# Side-chain chemistry at a nanobody interface with LiuR

The nanobody covered a largely helical surface of LiuR, a predicted MerR-family transcriptional regulator from Geomicrobium. This surface combined the N-terminus, a stretch rich in basic residues, and a group of hydrophobic side chains bordered by polar ones.

Target sequence: MAWTITELAQQFDVTTRTIRFYEEKGLIHPDRTDAGQRTYSKREFVRLRLILRGKRYGFSLSEIAEMIELFDVDRTEQKQLETTITYGRKKVAELNETIESFIALRDEMEEMLVTFEDKLQRINKLE

Starting nanobody: DVQLVESGGGLVQPGGSLRLSCAASESLGFLGFDAWYRQGPGEQRELVAVIDFFSDTEYADSVKGRFTISRDNAKNMVYLLMSNLRPEDTAVYYCNRDDSGPWGQGTQVTVSS

Structure prediction before any mutation:
Amino acid sequence: MAWTITELAQQFDVTTRTIRFYEEKGLIHPDRTDAGQRTYSKREFVRLRLILRGKRYGFSLSEIAEMIELFDVDRTEQKQLETTITYGRKKVAELNETIESFIALRDEMEEMLVTFEDKLQRINKLE
Amino acid sequence: DVQLVESGGGLVQPGGSLRLSCAASESLGFLGFDAWYRQGPGEQRELVAVIDFFSDTEYADSVKGRFTISRDNAKNMVYLLMSNLRPEDTAVYYCNRDDSGPWGQGTQVTVSS
Repeated sequence: MAWTITELAQQFDVTTRTIRFYEEKGLIHPDRTDAGQRTYSKREFVRLRLILRGKRYGFSLSEIAEMIELFDVDRTEQKQLETTITYGRKKVAELNETIESFIALRDEMEEMLVTFEDKLQRINKLE
Repeated sequence: DVQLVESGGGLVQPGGSLRLSCAASESLGFLGFDAWYRQGPGEQRELVAVIDFFSDTEYADSVKGRFTISRDNAKNMVYLLMSNLRPEDTAVYYCNRDDSGPWGQGTQVTVSS
């Protein structure tokens, strides 16, 4: 079974430009028909699915490429789970740092707003 | 290195049902997919259905709505449930991982009145 670039784009709700971008980055490797049209095998179909899942979880394209390369080298479920856990735990740690930074920012803004509200209240009372 | 063994074929009447089984020696990885193919007399082998690690499926137009591919990860099994069988479905059915060799012996399905 093979897909055209249009069929693949429709299946994953992405643009054909997006798929060509991943080809340029070496993540997707289409075949060609005798007429020169790009075709994508099931192998490329599943690779695109993993790329898009990685993007949804906030992995960079560089991280996704590293993970897929490791998955392609050792196709056993055990090694792929170990790799995924390693990258996933690192991503969760990065997300936790971001969450703490936003909490700190929110707290700083709340404190500043209380200060400004107090100043405004004093200004209004002098009139 | 992965061994795939097909079973469950047989003789059925038109309109009947049959479930094929494929026993795999190893679990499916994240980039992996298992597929059922069939080859009728004097015909080329054709894709029937495919399922991947995430259980996303695709079917040949000729079998959509009649055939269902499924996985049992705990048992390393892939199934093809065939319903409303037609004489045109007569073939040797093969399962295969990642569209790679080697092919097994297959299991014969014969639909005849």

Residues are numbered sequentially along each chain, not by an antibody scheme. All structures and binding changes were computed, and none was measured.

In the starting model, the binder's CDR1 lay mainly against target F71, E77 and Q80, while CDR2 extended from target M1 to R53. Each mutant was compared with the incumbent, the best design up to that point.

## F30S

Binder F30, in CDR1, was swapped for serine. Its ring had rested against target F71, Q80, L81 and T84, with a backbone hydrogen bond to Q80. The swap was predicted to destabilize the complex greatly. No reliable pose emerged, plausibly because a small polar group could not cover this largely nonpolar patch.

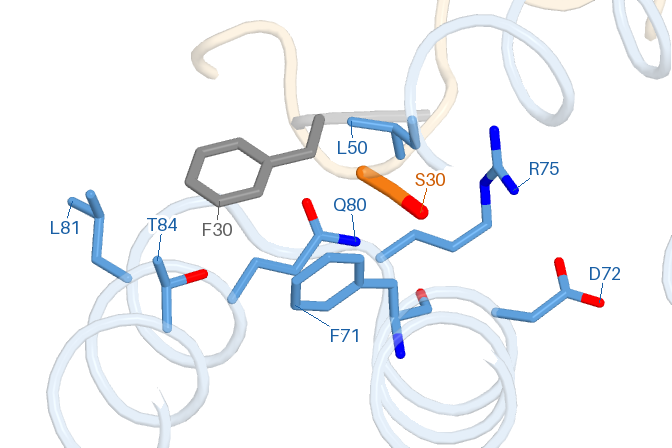
F30S overlaid on the earlier pose, with the old side chain gray, the new one orange, and target residues including F71, Q80 and L81 blue. In every panel, a dashed line is a polar contact in that particular model; a bond that most other predictions lack is treated as absent in the text.

## F30V

Valine offered the same target patch a small, branched hydrocarbon in place of F30. Predicted binding was far weaker. The binder could not be placed with confidence, suggesting that hydrophobicity alone was insufficient.

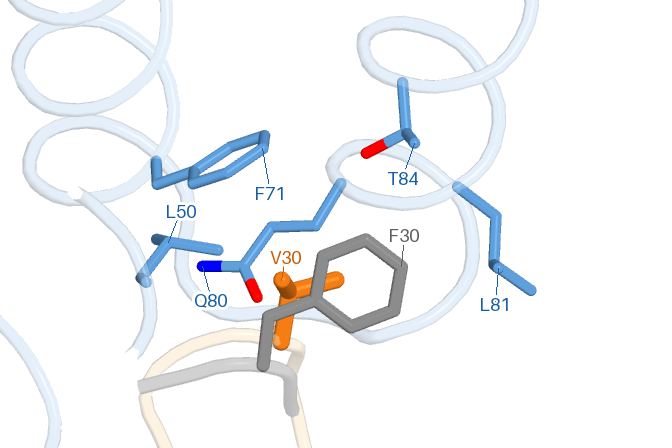
F30V beside target L50, F71, Q80, L81 and T84.

## F33I

Isoleucine replaced CDR1 residue F33, which lay against target K42 and R43. This was computed to be highly unfavorable, and the pose became uncertain. A flat ring probably fitted along these long basic side chains better than a branched group could.

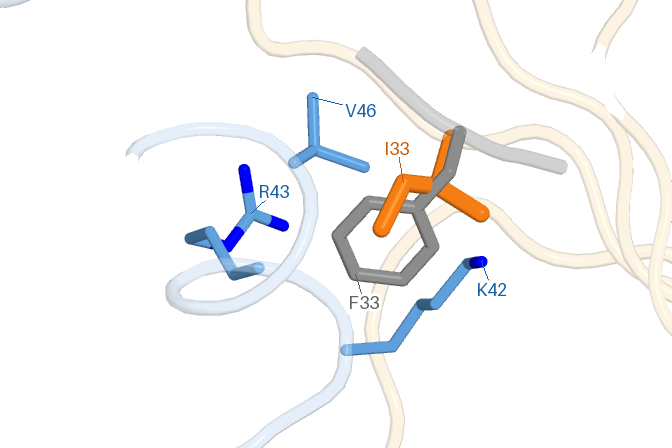
F33I with target K42, R43 and V46.

## G29F

G29 in CDR1, which only grazed target R75, E77 and Q80, became phenylalanine. The mutant was predicted to bind far worse and had no dependable pose. The ring may have been too bulky, or the loop may have needed glycine's backbone freedom.

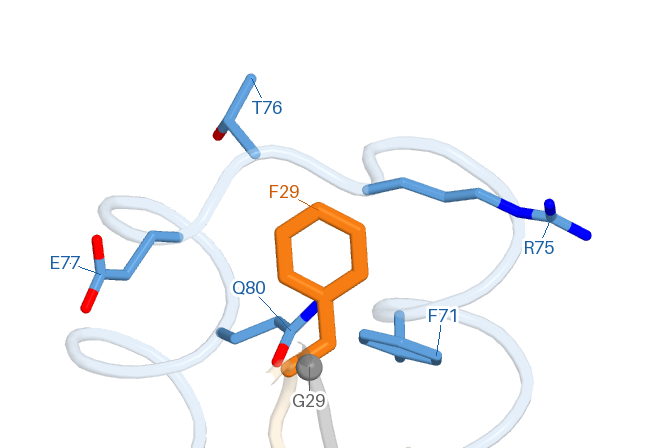
G29F near target R75, E77 and Q80.

## E58S

CDR2 residue E58, in contact with target M1 and W3, was shortened to serine. The swap was predicted to be strongly deleterious. The modelled arrangement was unreliable, perhaps because serine could not reach the target's N-terminus.

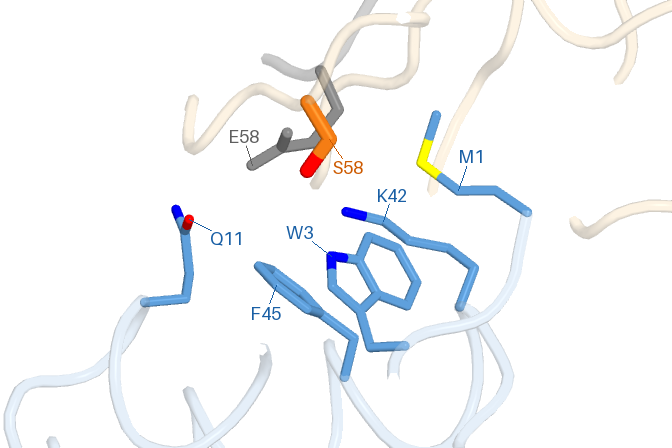
E58S near target M1, W3 and Q11.

## F53H

Histidine replaced F53, a CDR2 residue resting on target E77. Predicted binding was stronger, and the mutant became the incumbent. H53 kept the same contact, so the gain may have come from setting a more polar ring beside the carboxylate.

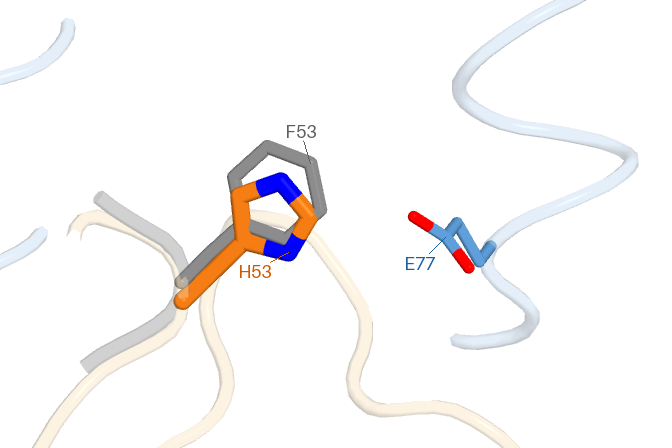
F53H beside target E77.

## D56N

D56 in CDR2, salt-bridged to target R49, was swapped for its neutral counterpart, asparagine. This was predicted to destabilize the complex severely. N56 still touched R49 but formed no salt bridge, which pointed to the charge as the important feature.

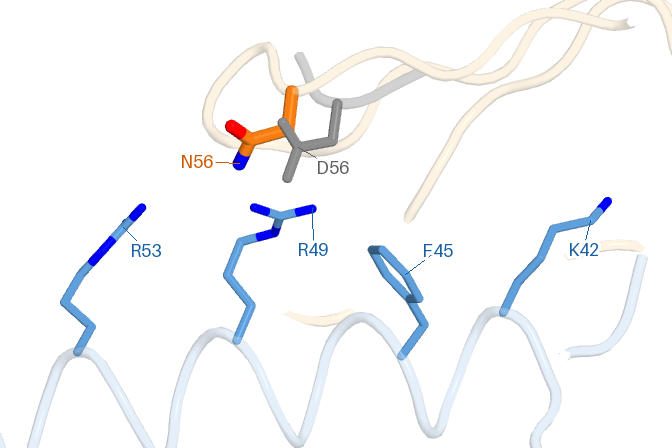
D56N with target K42, F45, R49 and R53.

## F30L

Leucine replaced binder F30, which in this incumbent contacted target F71, Q80 and L81. The mutant was predicted to bind worse. L30 retained those partners and the backbone hydrogen bond, but binder L31 lost target D72, and binder D52 lost target V46. The ring may have helped seat the surrounding interface.

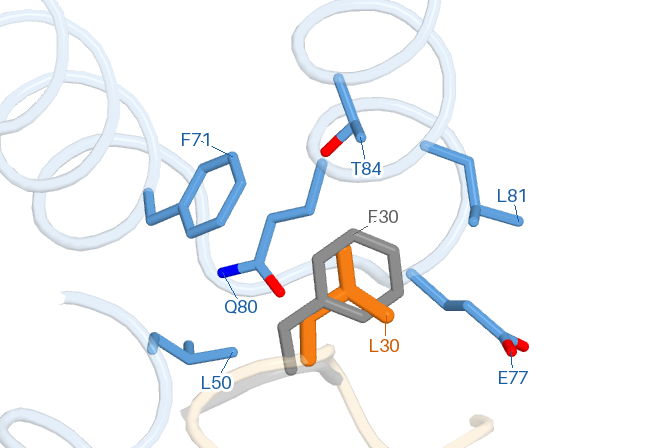
F30L among target F71, Q80 and L81.

## F33W

Binder F33, lying against target K42 and R43, was enlarged to tryptophan. The swap was computed to be favorable and was carried forward with H53. W33 kept both partners, although binder D56 no longer packed against target R49. Together with F33I, this suggested a preference for a broad aromatic face, possibly through cation–π attraction.

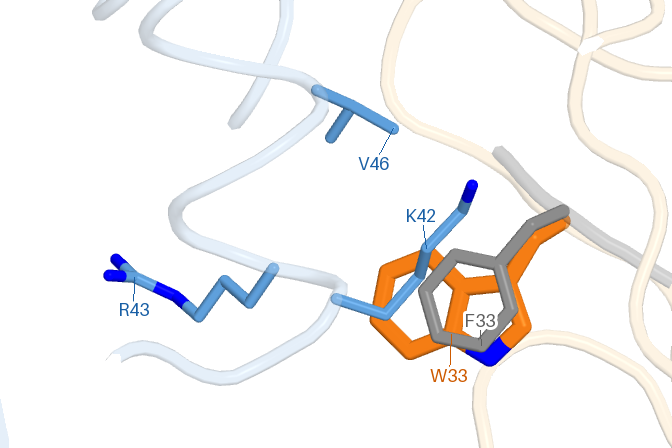
F33W with target K42, R43 and V46.

## L28I

L28 in CDR1, in marginal contact with target E77, became isoleucine. Predicted binding was weaker. I28 remained just as peripheral, while binder L31 lost contact with target R47. Branching near the backbone may have shifted the loop, but the contacts gave no clear explanation.

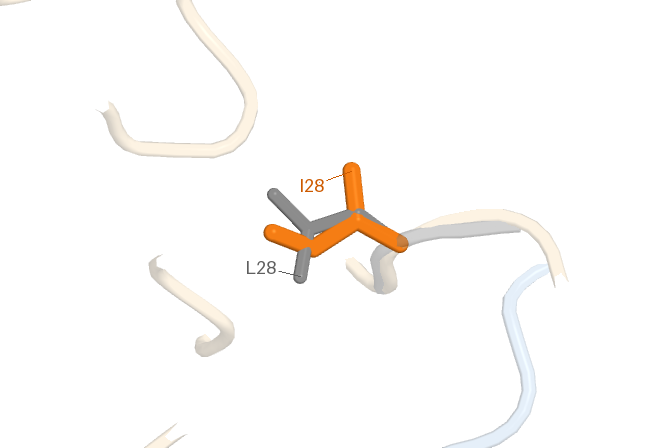
L28I, with no target residue close enough to be drawn.

## D52F

Phenylalanine replaced CDR2 residue D52, which touched target V46 and formed a salt bridge with target K42. The swap was predicted to stabilize the complex and joined H53 and W33 in the incumbent.

F52 lay against target K42 and F45, and binder D99 in CDR3 took over the salt bridge to K42. Binder V50 also gained contact with target M1, while binder L31 lost target R47. The benefit probably came from adding aromatic packing while the lysine still had an acidic partner.

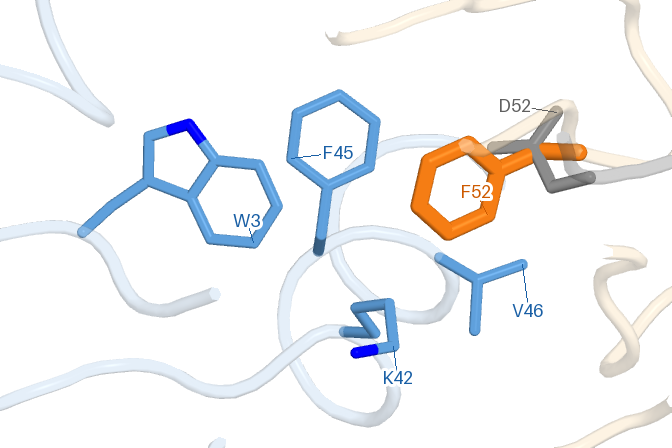
D52F with target W3, K42, F45 and V46.

## S27L

S27 in CDR1, hydrogen-bonded to target E77, became leucine. This mutant was predicted to bind far worse, and no trustworthy pose was obtained. Loss of the hydroxyl and added nonpolar bulk beside a charge were both plausible causes.

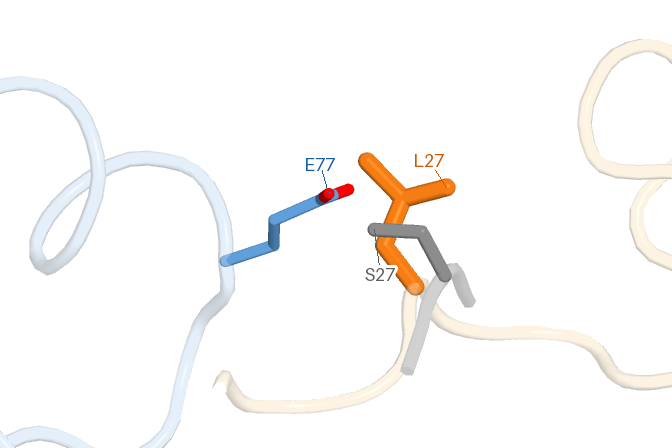
S27L overlaid on the earlier pose beside target E77.

## V50I

Isoleucine added a carbon to V50, a CDR2 residue touching target M1 and K42. The swap was predicted to be neutral and was not retained. Both contacts persisted, and a new hydrogen bond from binder Y37 to target K42 brought no evident advantage.

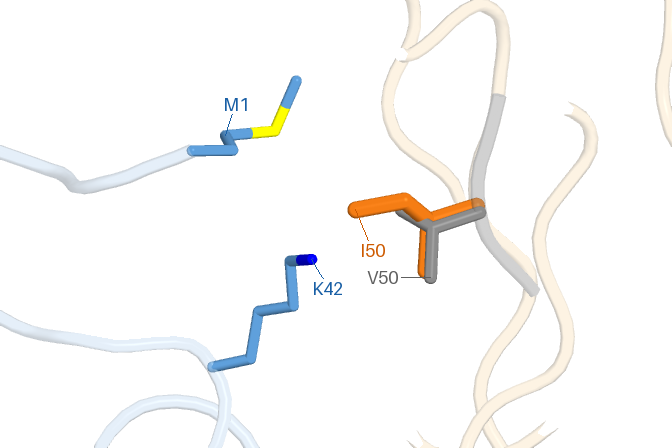
V50I beside target M1 and K42.

## L31D

Aspartate replaced CDR1 residue L31, which contacted target L50, F71 and D72 and made a backbone hydrogen bond to R75. Predicted binding was about the same, so the incumbent stood. D31 kept the backbone bond and gained a salt bridge to target R75 and a hydrogen bond to Q80. These gains apparently offset the lost packing and the nearby negative charge of D72.

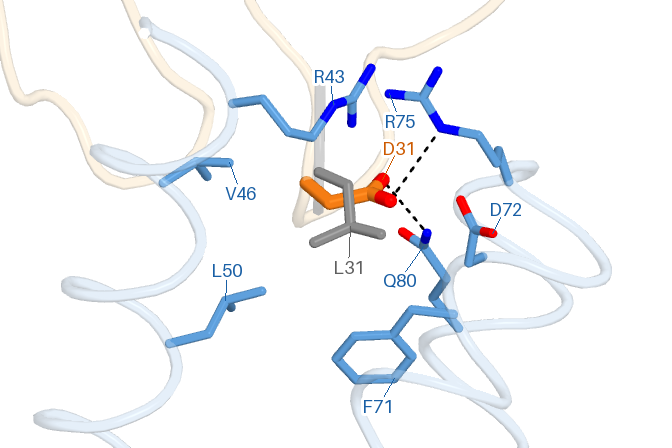
L31D among target L50, F71, D72, R75 and Q80.

## Y59I

Y59 in CDR2, which only brushed target M1, became isoleucine. The computed effect was negligible, and tyrosine was kept. I59 made no persistent target contact, and binder V50 lost its contact with M1, suggesting that neither interaction contributed much.

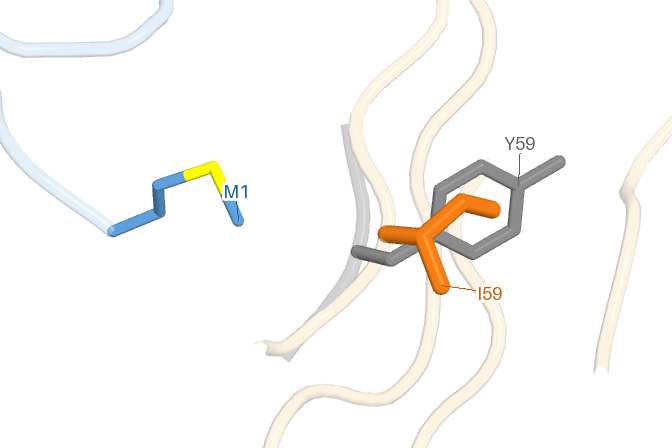
Y59I near target M1.

## F30A

Alanine removed the ring of binder F30, by then touching target F71, E77, Q80 and L81. The swap was predicted to be deleterious. A30 contacted target L50, F71 and Q80 and kept the backbone hydrogen bond, but lost E77 and L81, so reduced coverage was the likely cost. The penalty was milder than for serine or valine, although those were tested in a different background.

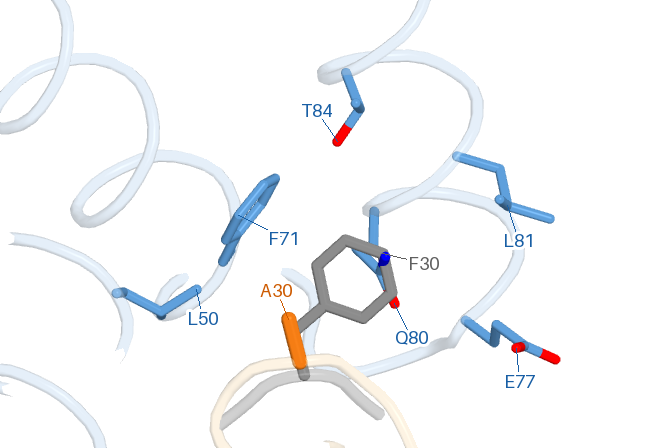
F30A among target L50, F71, E77, Q80 and L81.

## D56I

Isoleucine replaced binder D56, which lay against target F45 and was salt-bridged to R49. This was computed to be very unfavorable. I56 touched both residues without the salt bridge, and binder V50, H53 and F54 lost target M1, E77 and L50, respectively. As with asparagine, contact seemed unable to substitute for charge.

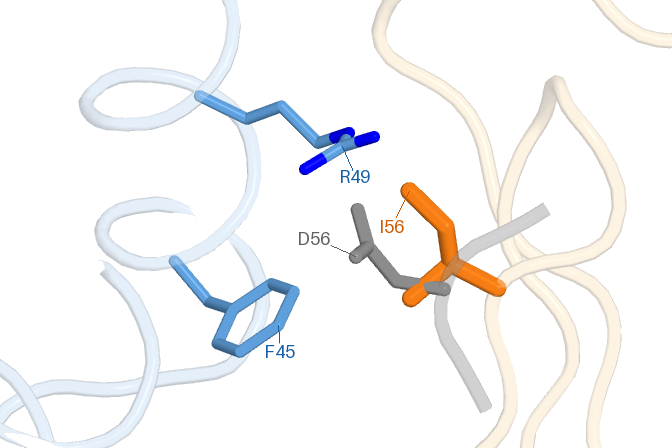
D56I beside target F45 and R49.

## F33W, D52F and F53H together

The best design carried these three swaps and was predicted to bind far better than the starting nanobody, with a confidently modelled interface.

Final nanobody: DVQLVESGGGLVQPGGSLRLSCAASESLGFLGWDAWYRQGPGEQRELVAVIFHFSDTEYADSVKGRFTISRDNAKNMVYLLMSNLRPEDTAVYYCNRDDSGPWGQGTQVTVSS

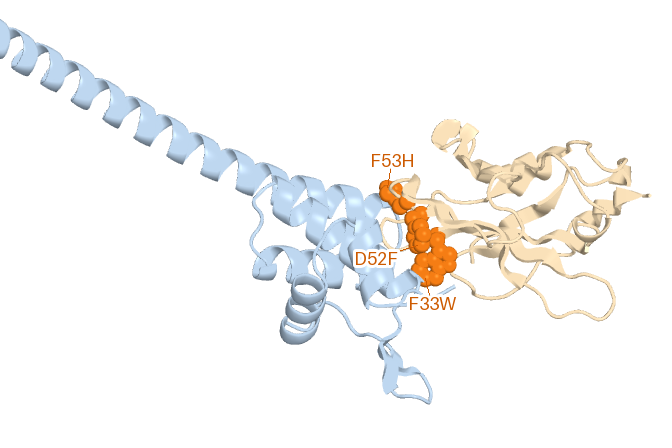
The final complex, with the target pale blue, the binder pale orange, and the F33W, D52F and F53H side chains as orange spheres.

The predictions favored aromatic packing supported by specific polar pairs. In CDR1, they preferred phenylalanine at position 30 against target F71, Q80 and L81, tryptophan at 33 along target K42 and R43, and serine at 27 beside target E77. In CDR2, they preferred phenylalanine at 52 against target K42 and F45, histidine at 53 beside target E77, aspartate at 56 opposite target R49, and glutamate at 58 near target M1 and W3. Binder F54 contacted target R49, L50 and R53, and binder D98 and D99 paired with target R75 and K42, but these positions were not varied.

Binder positions 31, 50 and 59 each tolerated the alternative tried. The changes to avoid, according to the predictions, were removing the rings at 30 or 33, neutralizing 56, shortening 58, placing bulky hydrophobic groups at 27 or 29, and exchanging leucine for isoleucine at 28.